The target is the flagellar basal-body/hook protein C-terminal domain-containing protein from Zooshikella.

Target sequence: MEVNNSLLYTGLSGMNRGRATVAEAAQDIASGTAVSEGSGDLATSIVELKEGQHLFEASAKVVNVADEMLGTLLDITA

Starting binder: SSFEKLAEYVRNIRLSRLDIAKALAEKRPDSPIGEQLEAMVKQIEADIATFEESVKKKMAKLEAAAHH

Predicted complex (target, then binder):
Amino acid sequence: MEVNNSLLYTGLSGMNRGRATVAEAAQDIASGTAVSEGSGDLATSIVELKEGQHLFEASAKVVNVADEMLGTLLDITA
Amino acid sequence: SSFEKLAEYVRNIRLSRLDIAKALAEKRPDSPIGEQLEAMVKQIEADIATFEESVKKKMAKLEAAAHH
Repeated sequence: MEVNNSLLYTGLSGMNRGRATVAEAAQDIASGTAVSEGSGDLATSIVELKEGQHLFEASAKVVNVADEMLGTLLDITA
Repeated sequence: SSFEKLAEYVRNIRLSRLDIAKALAEKRPDSPIGEQLEAMVKQIEADIATFEESVKKKMAKLEAAAHH
């Protein structure tokens, strides 16, 4: 039980950090900061966007696995 | 254009994250985790609104520059 709660909070924290990373990179791209300063800054923003996306998706899988483990434990005796 | 393609890519990523967060929240609607996921959905929606505002501003700048 304690391990499953820790996984849920770890996954949620990672999803939130992934969300924030993507939001910051997206804002840089949309506001033109990265575009107006050249390709090097744009490439950095795109890398950050992809890294934030991967963190979010991996963290969402952690939440899903933790949730499935909780459901399995509840159904074991049935 | 390059900017238009990037904006669409970013929009798709943000919409995908919104769908994921909503799906997880629906699994646990009456839990503290479900409440935090609903808050994240609202934050993602706010992030999208801020993003779209910035895209509008950049498009307006591009139109003004083309007017010369």

All structures and binding effects described here are computed rather than measured.

## Candidate 1: position 13

I13D is predicted to strengthen binding. In the binder's first helix, Ile13 packs against target Leu49 and Gln53. Asp13 gives up Leu49 but adds a hydrogen bond to Gln53, whose amide is a plausible partner for a carboxylate. This design becomes the baseline, the best so far, on which new changes are made.

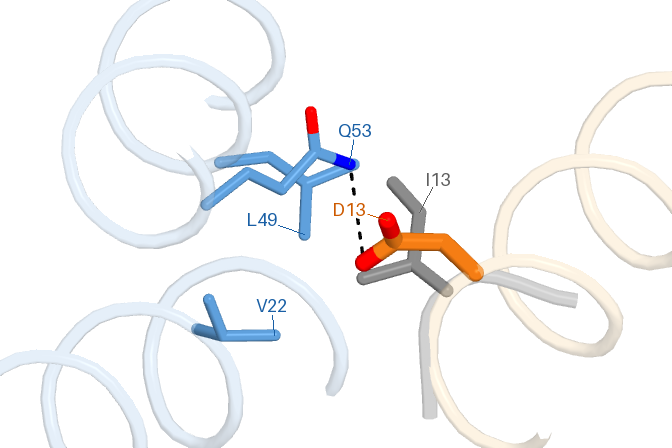
I13D near target Val22, Leu49 and Gln53, with the old side chain gray, the new one orange and target residues blue. Throughout, dashed lines are the polar contacts of just the one model drawn; the discussion ignores those that don't recur across predictions.

## Candidate 2: positions 17, 28 and 40

R17K+R28Y+M40A is predicted to weaken binding greatly. Binder Lys17 trades a hydrogen bond to the target's Gln53 backbone for a salt bridge with Glu57, while Tyr28 replaces a salt bridge to target Asp67 with a hydrogen bond. In the second helix, Ala40 loses methionine's packing on target Met15 and Asn16, possibly leaving a gap. The baseline stands.

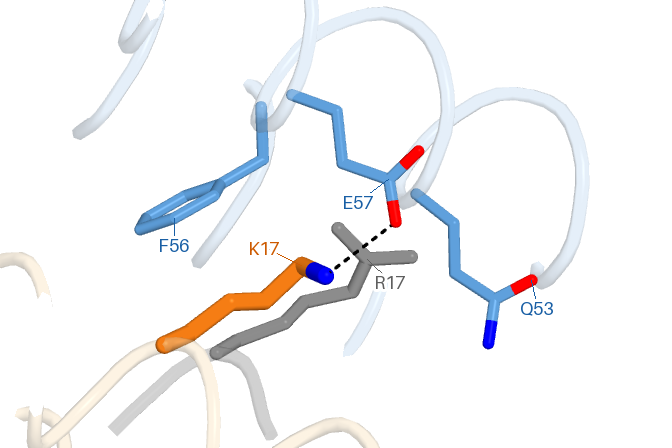
R17K beside target Gln53, Phe56 and Glu57.

## Candidate 3: positions 6, 13, 20 and 36

Binding is predicted to weaken with L6F+D13E+I20S+Q36E, so the changes are dropped. Binder position 6 shifts from target Ile29 and Leu42 to Ile46, Glu13 loses the hydrogen bond to target Gln53, and little Ser20 no longer packs on target Phe56. Binder Glu36 still meets target Leu12. Any of these losses could matter.

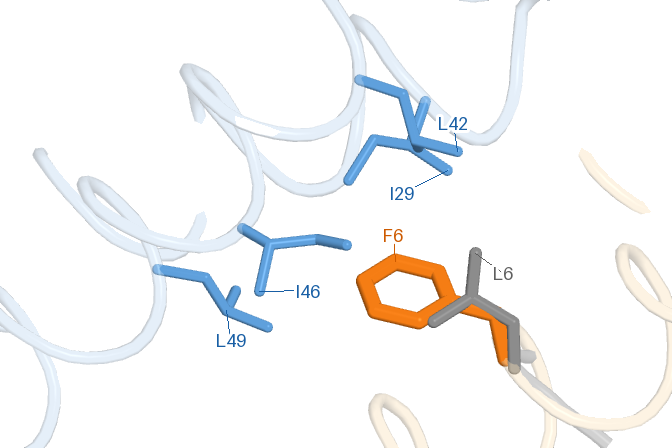
L6F among target Ile29, Leu42, Ile46 and Leu49.

## Candidate 4: positions 28, 32 and 36

R28K+P32M+Q36M is predicted to weaken binding severely and is discarded. In the baseline, binder Arg28 pairs with target Asp67, loop residue Pro32 grazes target Tyr9, and Gln36 lies against target Leu12. The candidate has no reliable modelled placement, so its contacts cannot explain the result.

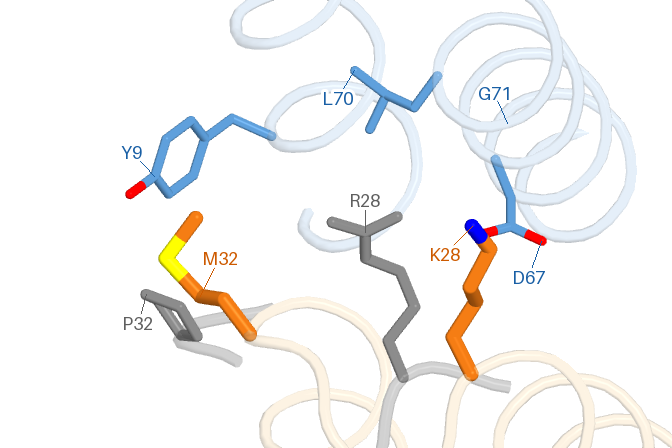
R28K and P32M with target Tyr9, Asp67, Leu70 and Gly71.

## Candidate 5: positions 36 and 54

For Q36L+S54I, the prediction is much weaker binding. Binder Leu36 keeps the contact with target Leu12. Ile54 packs on target Gln27, Ala30 and Ser31 but lacks serine's hydrogen bond to Gln27. A branched side chain may be too bulky here, though the two changes cannot be separated. Neither is kept.

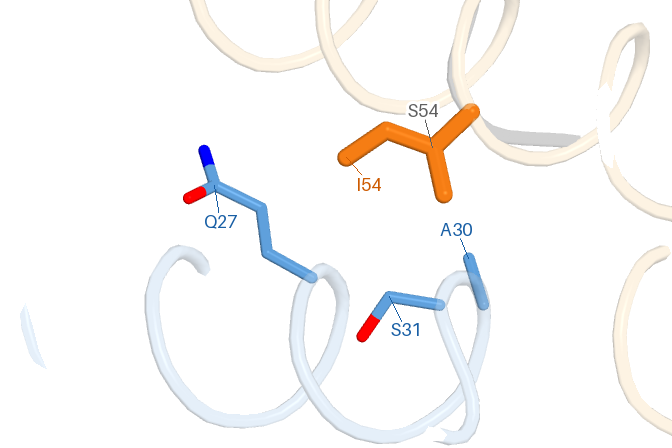
S54I beside target Gln27, Ala30 and Ser31.

## Candidate 6: positions 27 and 33

K27T+I33F is predicted to weaken binding sharply, leaving the baseline in place. Binder Lys27 had bonded to target Asn64 and Asp67, and loop residue Ile33 had packed on target Leu8 and Leu12. Threonine is short and uncharged, and phenylalanine needs more room, but with the candidate's position uncertain, these explanations are guesses.

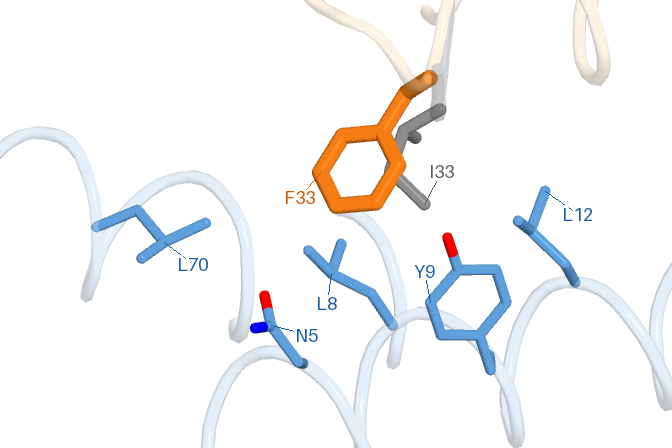
I33F laid onto the baseline pose, near target Leu8, Tyr9 and Leu12.

## Candidate 7: positions 3, 6 and 13

F3I+L6F+D13K is predicted to weaken binding greatly and is set aside. It alters binder residues that touch target Ala30 (Phe3), Ile29 and Leu42 (Leu6), and Gln53 (Asp13). No dependable bound arrangement emerges to show what replaces those contacts.

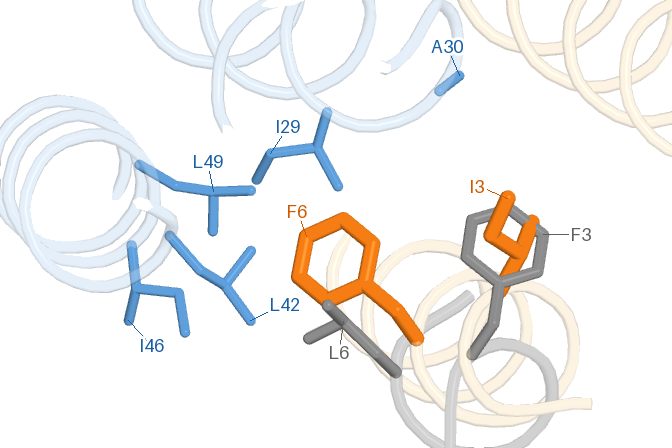
L6F and F3I with target Ile29, Ala30, Leu42 and Ile46.

## Candidate 8: positions 6, 17, 40 and 58

With L6K+R17Y+M40I+K58A, predicted binding weakens steeply. Binder Lys6 brings a charge against the nonpolar target residues Leu42 and Ile46, a likely cost. Tyr17 keeps arginine's contacts and adds target Val22, Ile40 retains target Met15 but loses Asn16, and position 58 remains marginal. The baseline is unchanged.

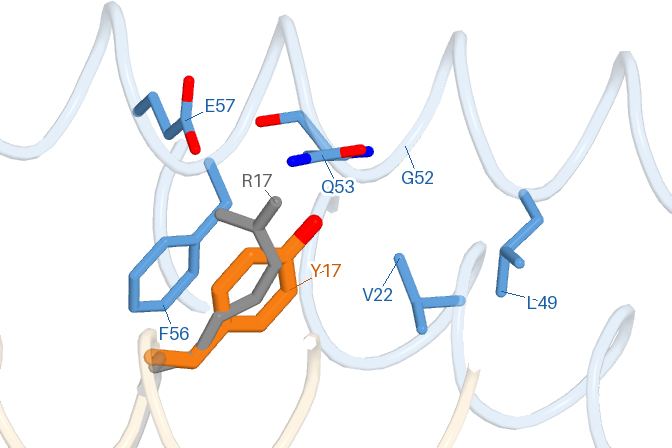
R17Y near target Val22, Gln53 and Phe56.

## Candidate 9: positions 32, 37 and 50

P32A+L37I+T50I is predicted to weaken binding and is not retained. Binder positions 32 and 50 only brush the target, before and after. Leu37 packs on target Leu12 and Met15, whereas Ile37 reaches only Leu12, so branching nearer the backbone may fit less well.

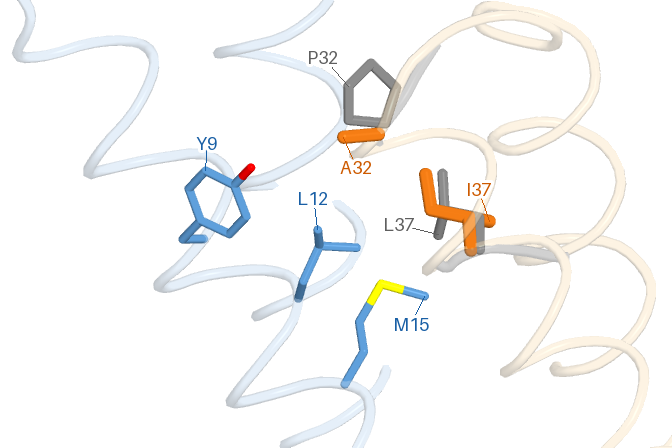
L37I and P32A with target Tyr9, Leu12 and Met15.

## Candidate 10: positions 13, 33, 37 and 50

D13Y+I33M+L37F+T50V leaves predicted binding about the same. Binder Tyr13 exchanges the hydrogen bond to target Gln53 for packing along Leu49, Lys50 and Gln53. Met33 keeps target Leu8 and Leu12, Phe37 adds target Val63, and Val50 stays peripheral. These hydrophobic replacements seem tolerated together, but the baseline stays.

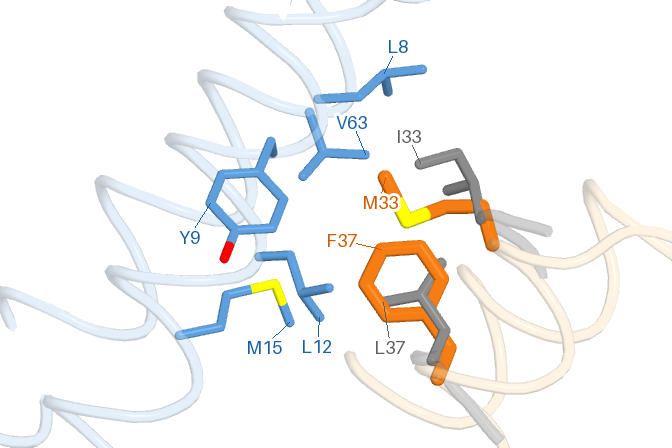
I33M and L37F among target Leu8, Leu12, Met15 and Val63.

## Candidate 11: positions 10, 17, 36 and 51

V10T+R17F+Q36I+F51M is predicted to weaken binding drastically and is dropped. In the baseline, binder Val10 and Phe51 both cover target Ala26, Arg17 meets target Gln53 and Phe56, and Gln36 meets target Leu12. The candidate cannot be placed with confidence, so the cause is unresolved.

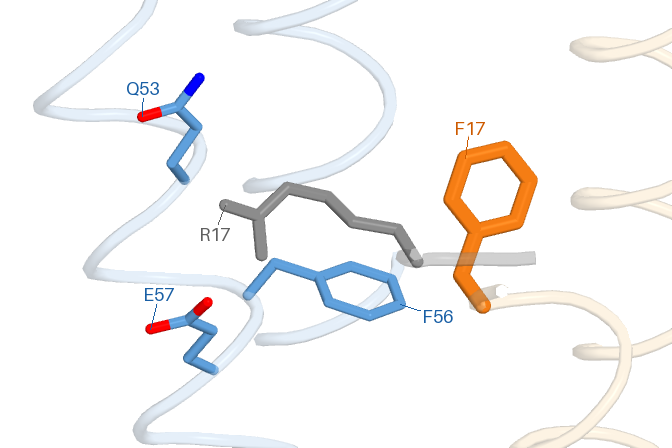
R17F laid onto the baseline pose, beside target Gln53, Phe56 and Glu57.

## Candidate 12: positions 17 and 54

R17I+S54A is predicted to strengthen binding. Binder Ile17 gives up the hydrogen bond to the target's Gln53 backbone and packs between Val22 and Phe56. Ala54 loses the hydrogen bond to target Gln27 but stays on Ala30. Compact nonpolar side chains may suit these surfaces, although neither change is tested alone. Both enter the baseline.

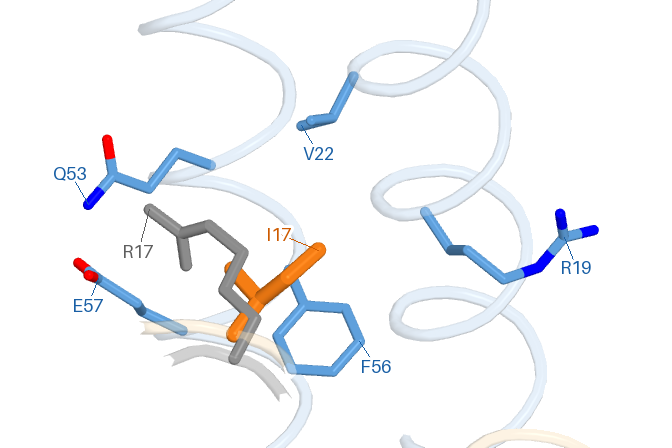
R17I near target Val22, Gln53 and Phe56.

## Candidate 13: positions 9 and 17

Much weaker binding is predicted for Y9E+I17Y. Binder Glu9 loses tyrosine's packing on target Leu49 and Lys50. Tyr17 keeps target Val22 and Phe56 and bonds to the Gln53 backbone, but binder Leu6 and Val10 lose contacts, suggesting that the first helix sits less snugly. The baseline holds.

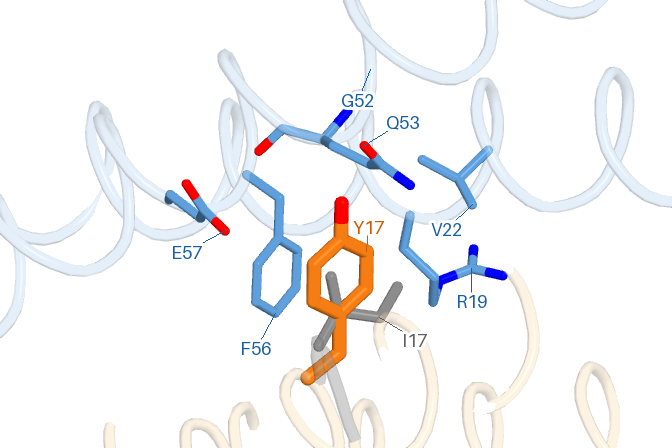
I17Y near target Val22, Gln53 and Phe56.

## Candidate 14: positions 14, 20 and 58

R14L+I20Q+K58H is predicted to strengthen binding and becomes the baseline. Binder Leu14 keeps target Val22 while losing Ala26, Gln20 packs on target Phe56 as isoleucine did, and His58 skims the target around Ala30. The contacts do not explain the gain, though removing a charge beside nonpolar Val22 may help.

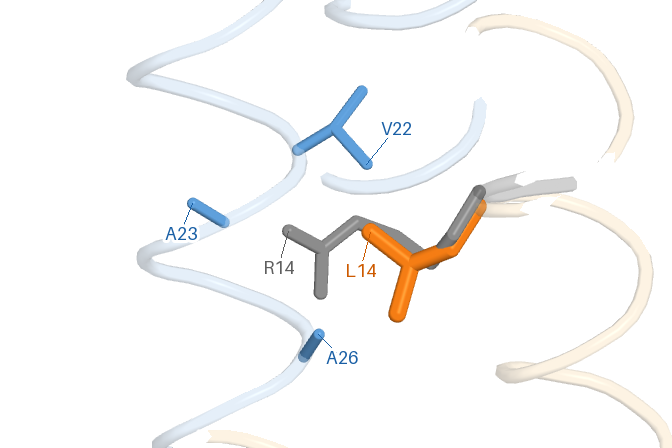
R14L beside target Val22, Ala23 and Ala26.

## Candidate 15: position 9

Y9F makes little difference to predicted binding. Binder Phe9 packs on target Leu49, as tyrosine does, and also on Lys50. This single change suggests that the hydroxyl is dispensable. The baseline keeps Tyr9.

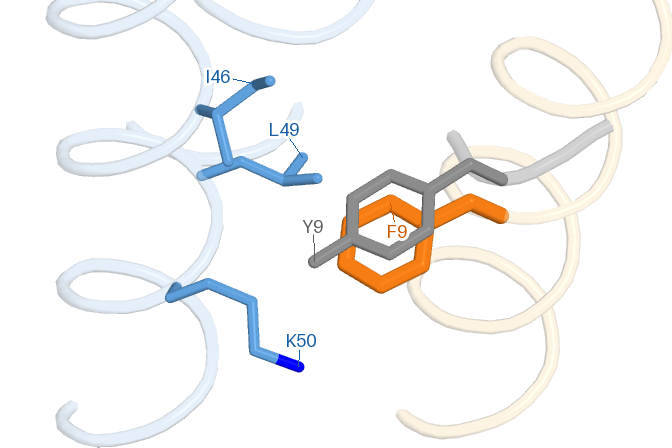
Y9F with target Ile46, Leu49 and Lys50.

## Candidate 16: positions 28, 37 and 54

R28K+L37W+A54W is predicted to weaken binding greatly and is rejected. Binder Lys28 preserves the salt bridge to target Asp67. Trp37 gains target Val63 but loses Leu12, Trp54 extends from target Ala30 to Ser31, and binder Ile33 leaves target Leu8. The large rings may disturb a close fit.

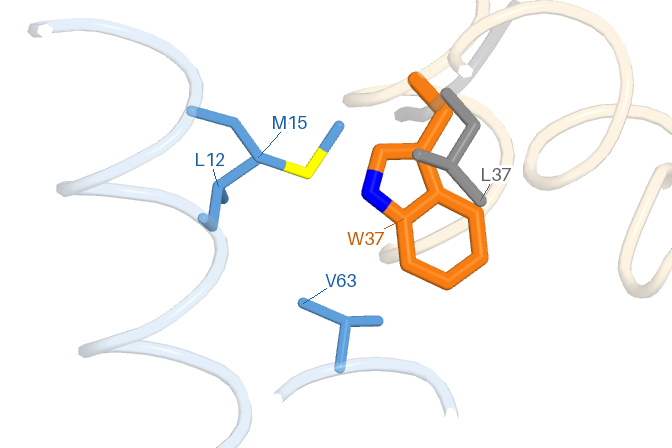
L37W among target Leu12, Met15 and Val63.

## Candidate 17: positions 11, 28, 47 and 58

Predicted binding holds roughly steady with R11K+R28L+D47E+H58Q. Binder Leu28 still packs on target Asp67 without the salt bridge, suggesting that this charge pair is not essential. Glu47 maintains the salt bridge to target Arg19, while positions 11 and 58 have little or no contact. Nothing is carried forward.

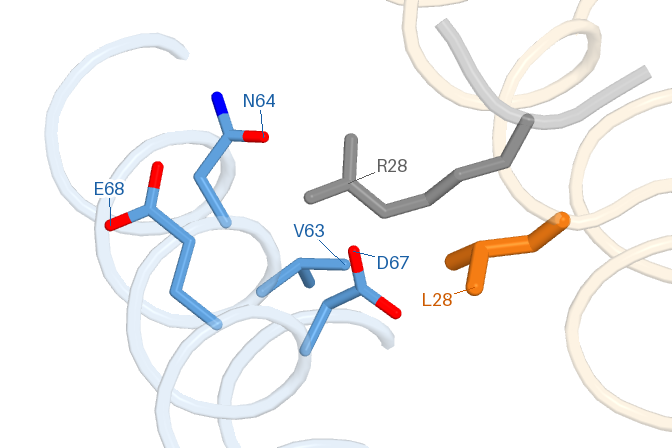
R28L near target Val63, Asn64 and Asp67.

## Candidate 18: position 8

E8R leaves predicted binding essentially unchanged. Neither side chain at this first-helix binder position contacts the target consistently, which probably explains why reversing the charge matters so little. The baseline keeps Glu8.

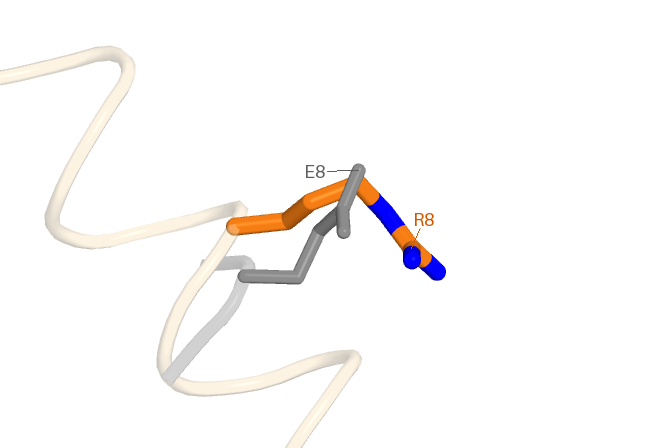
E8R, with no target residue close enough to draw.

## Candidate 19: positions 13, 28, 29 and 55

D13I+R28L+P29R+V55A is predicted to strengthen binding and is adopted. Binder Ile13 packs on target Leu49 and Gln53, as does Asp13, which by now has lost its hydrogen bond. Leu28 trades the salt bridge for packing on target Val63 and Asp67, while binder Lys27 pairs with Asp67 and Ile33 reaches Val63. Arg29 and Ala55 make little or no contact. Better coverage of Val63 may contribute, but no change is isolated.

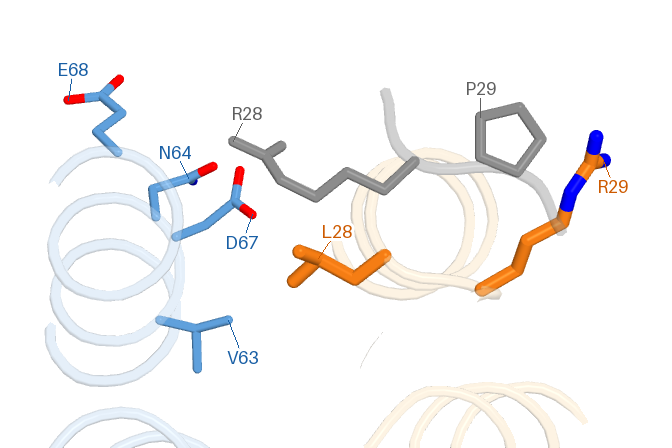
R28L and P29R near target Val63, Asn64 and Asp67.

## What the target wants

Candidate 19 is the best design overall, with a confidently modelled interface and much stronger predicted binding than the starting binder.

Final binder: SSFEKLAEYVRNILLSILDQAKALAEKLRDSPIGEQLEAMVKQIEADIATFEEAAKKHMAKLEAAAHH

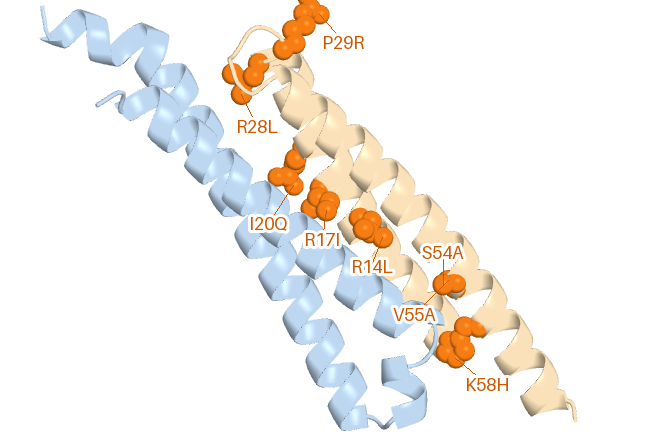
The final complex, with the target pale blue, the binder pale orange and side chains that differ from the start as orange spheres.

The predictions favor a largely hydrophobic face across both binder helices. In the first, Leu6 and Val10 cover target Ile29, a ring at position 9 meets target Leu49, and Leu14 and Ile17 pack on target Val22, with Ile17 also reaching Phe56. Binder Leu24, Leu28 and loop residue Ile33 gather around target Val63. In the second helix, Leu37 and Met40 cover target Met15, while Phe51 and a small Ala54 lie on target Ala30.

Polar partners complete the modelled interface: an acid at binder position 47 for target Arg19, Lys27 for target Asn64 and Asp67, Gln20 for target Glu57, and His58 for the target's Ala30 backbone. Binder position 13 accepts either aspartate or isoleucine, depending on its surroundings.

The predictions lean against replacing binder Leu6 or Gln36, putting a ring at 17, placing bulk at 54, shortening Met40, or using glutamate at 9 or tryptophan at 37. Each was tried only alongside other changes, so these cautions are tentative.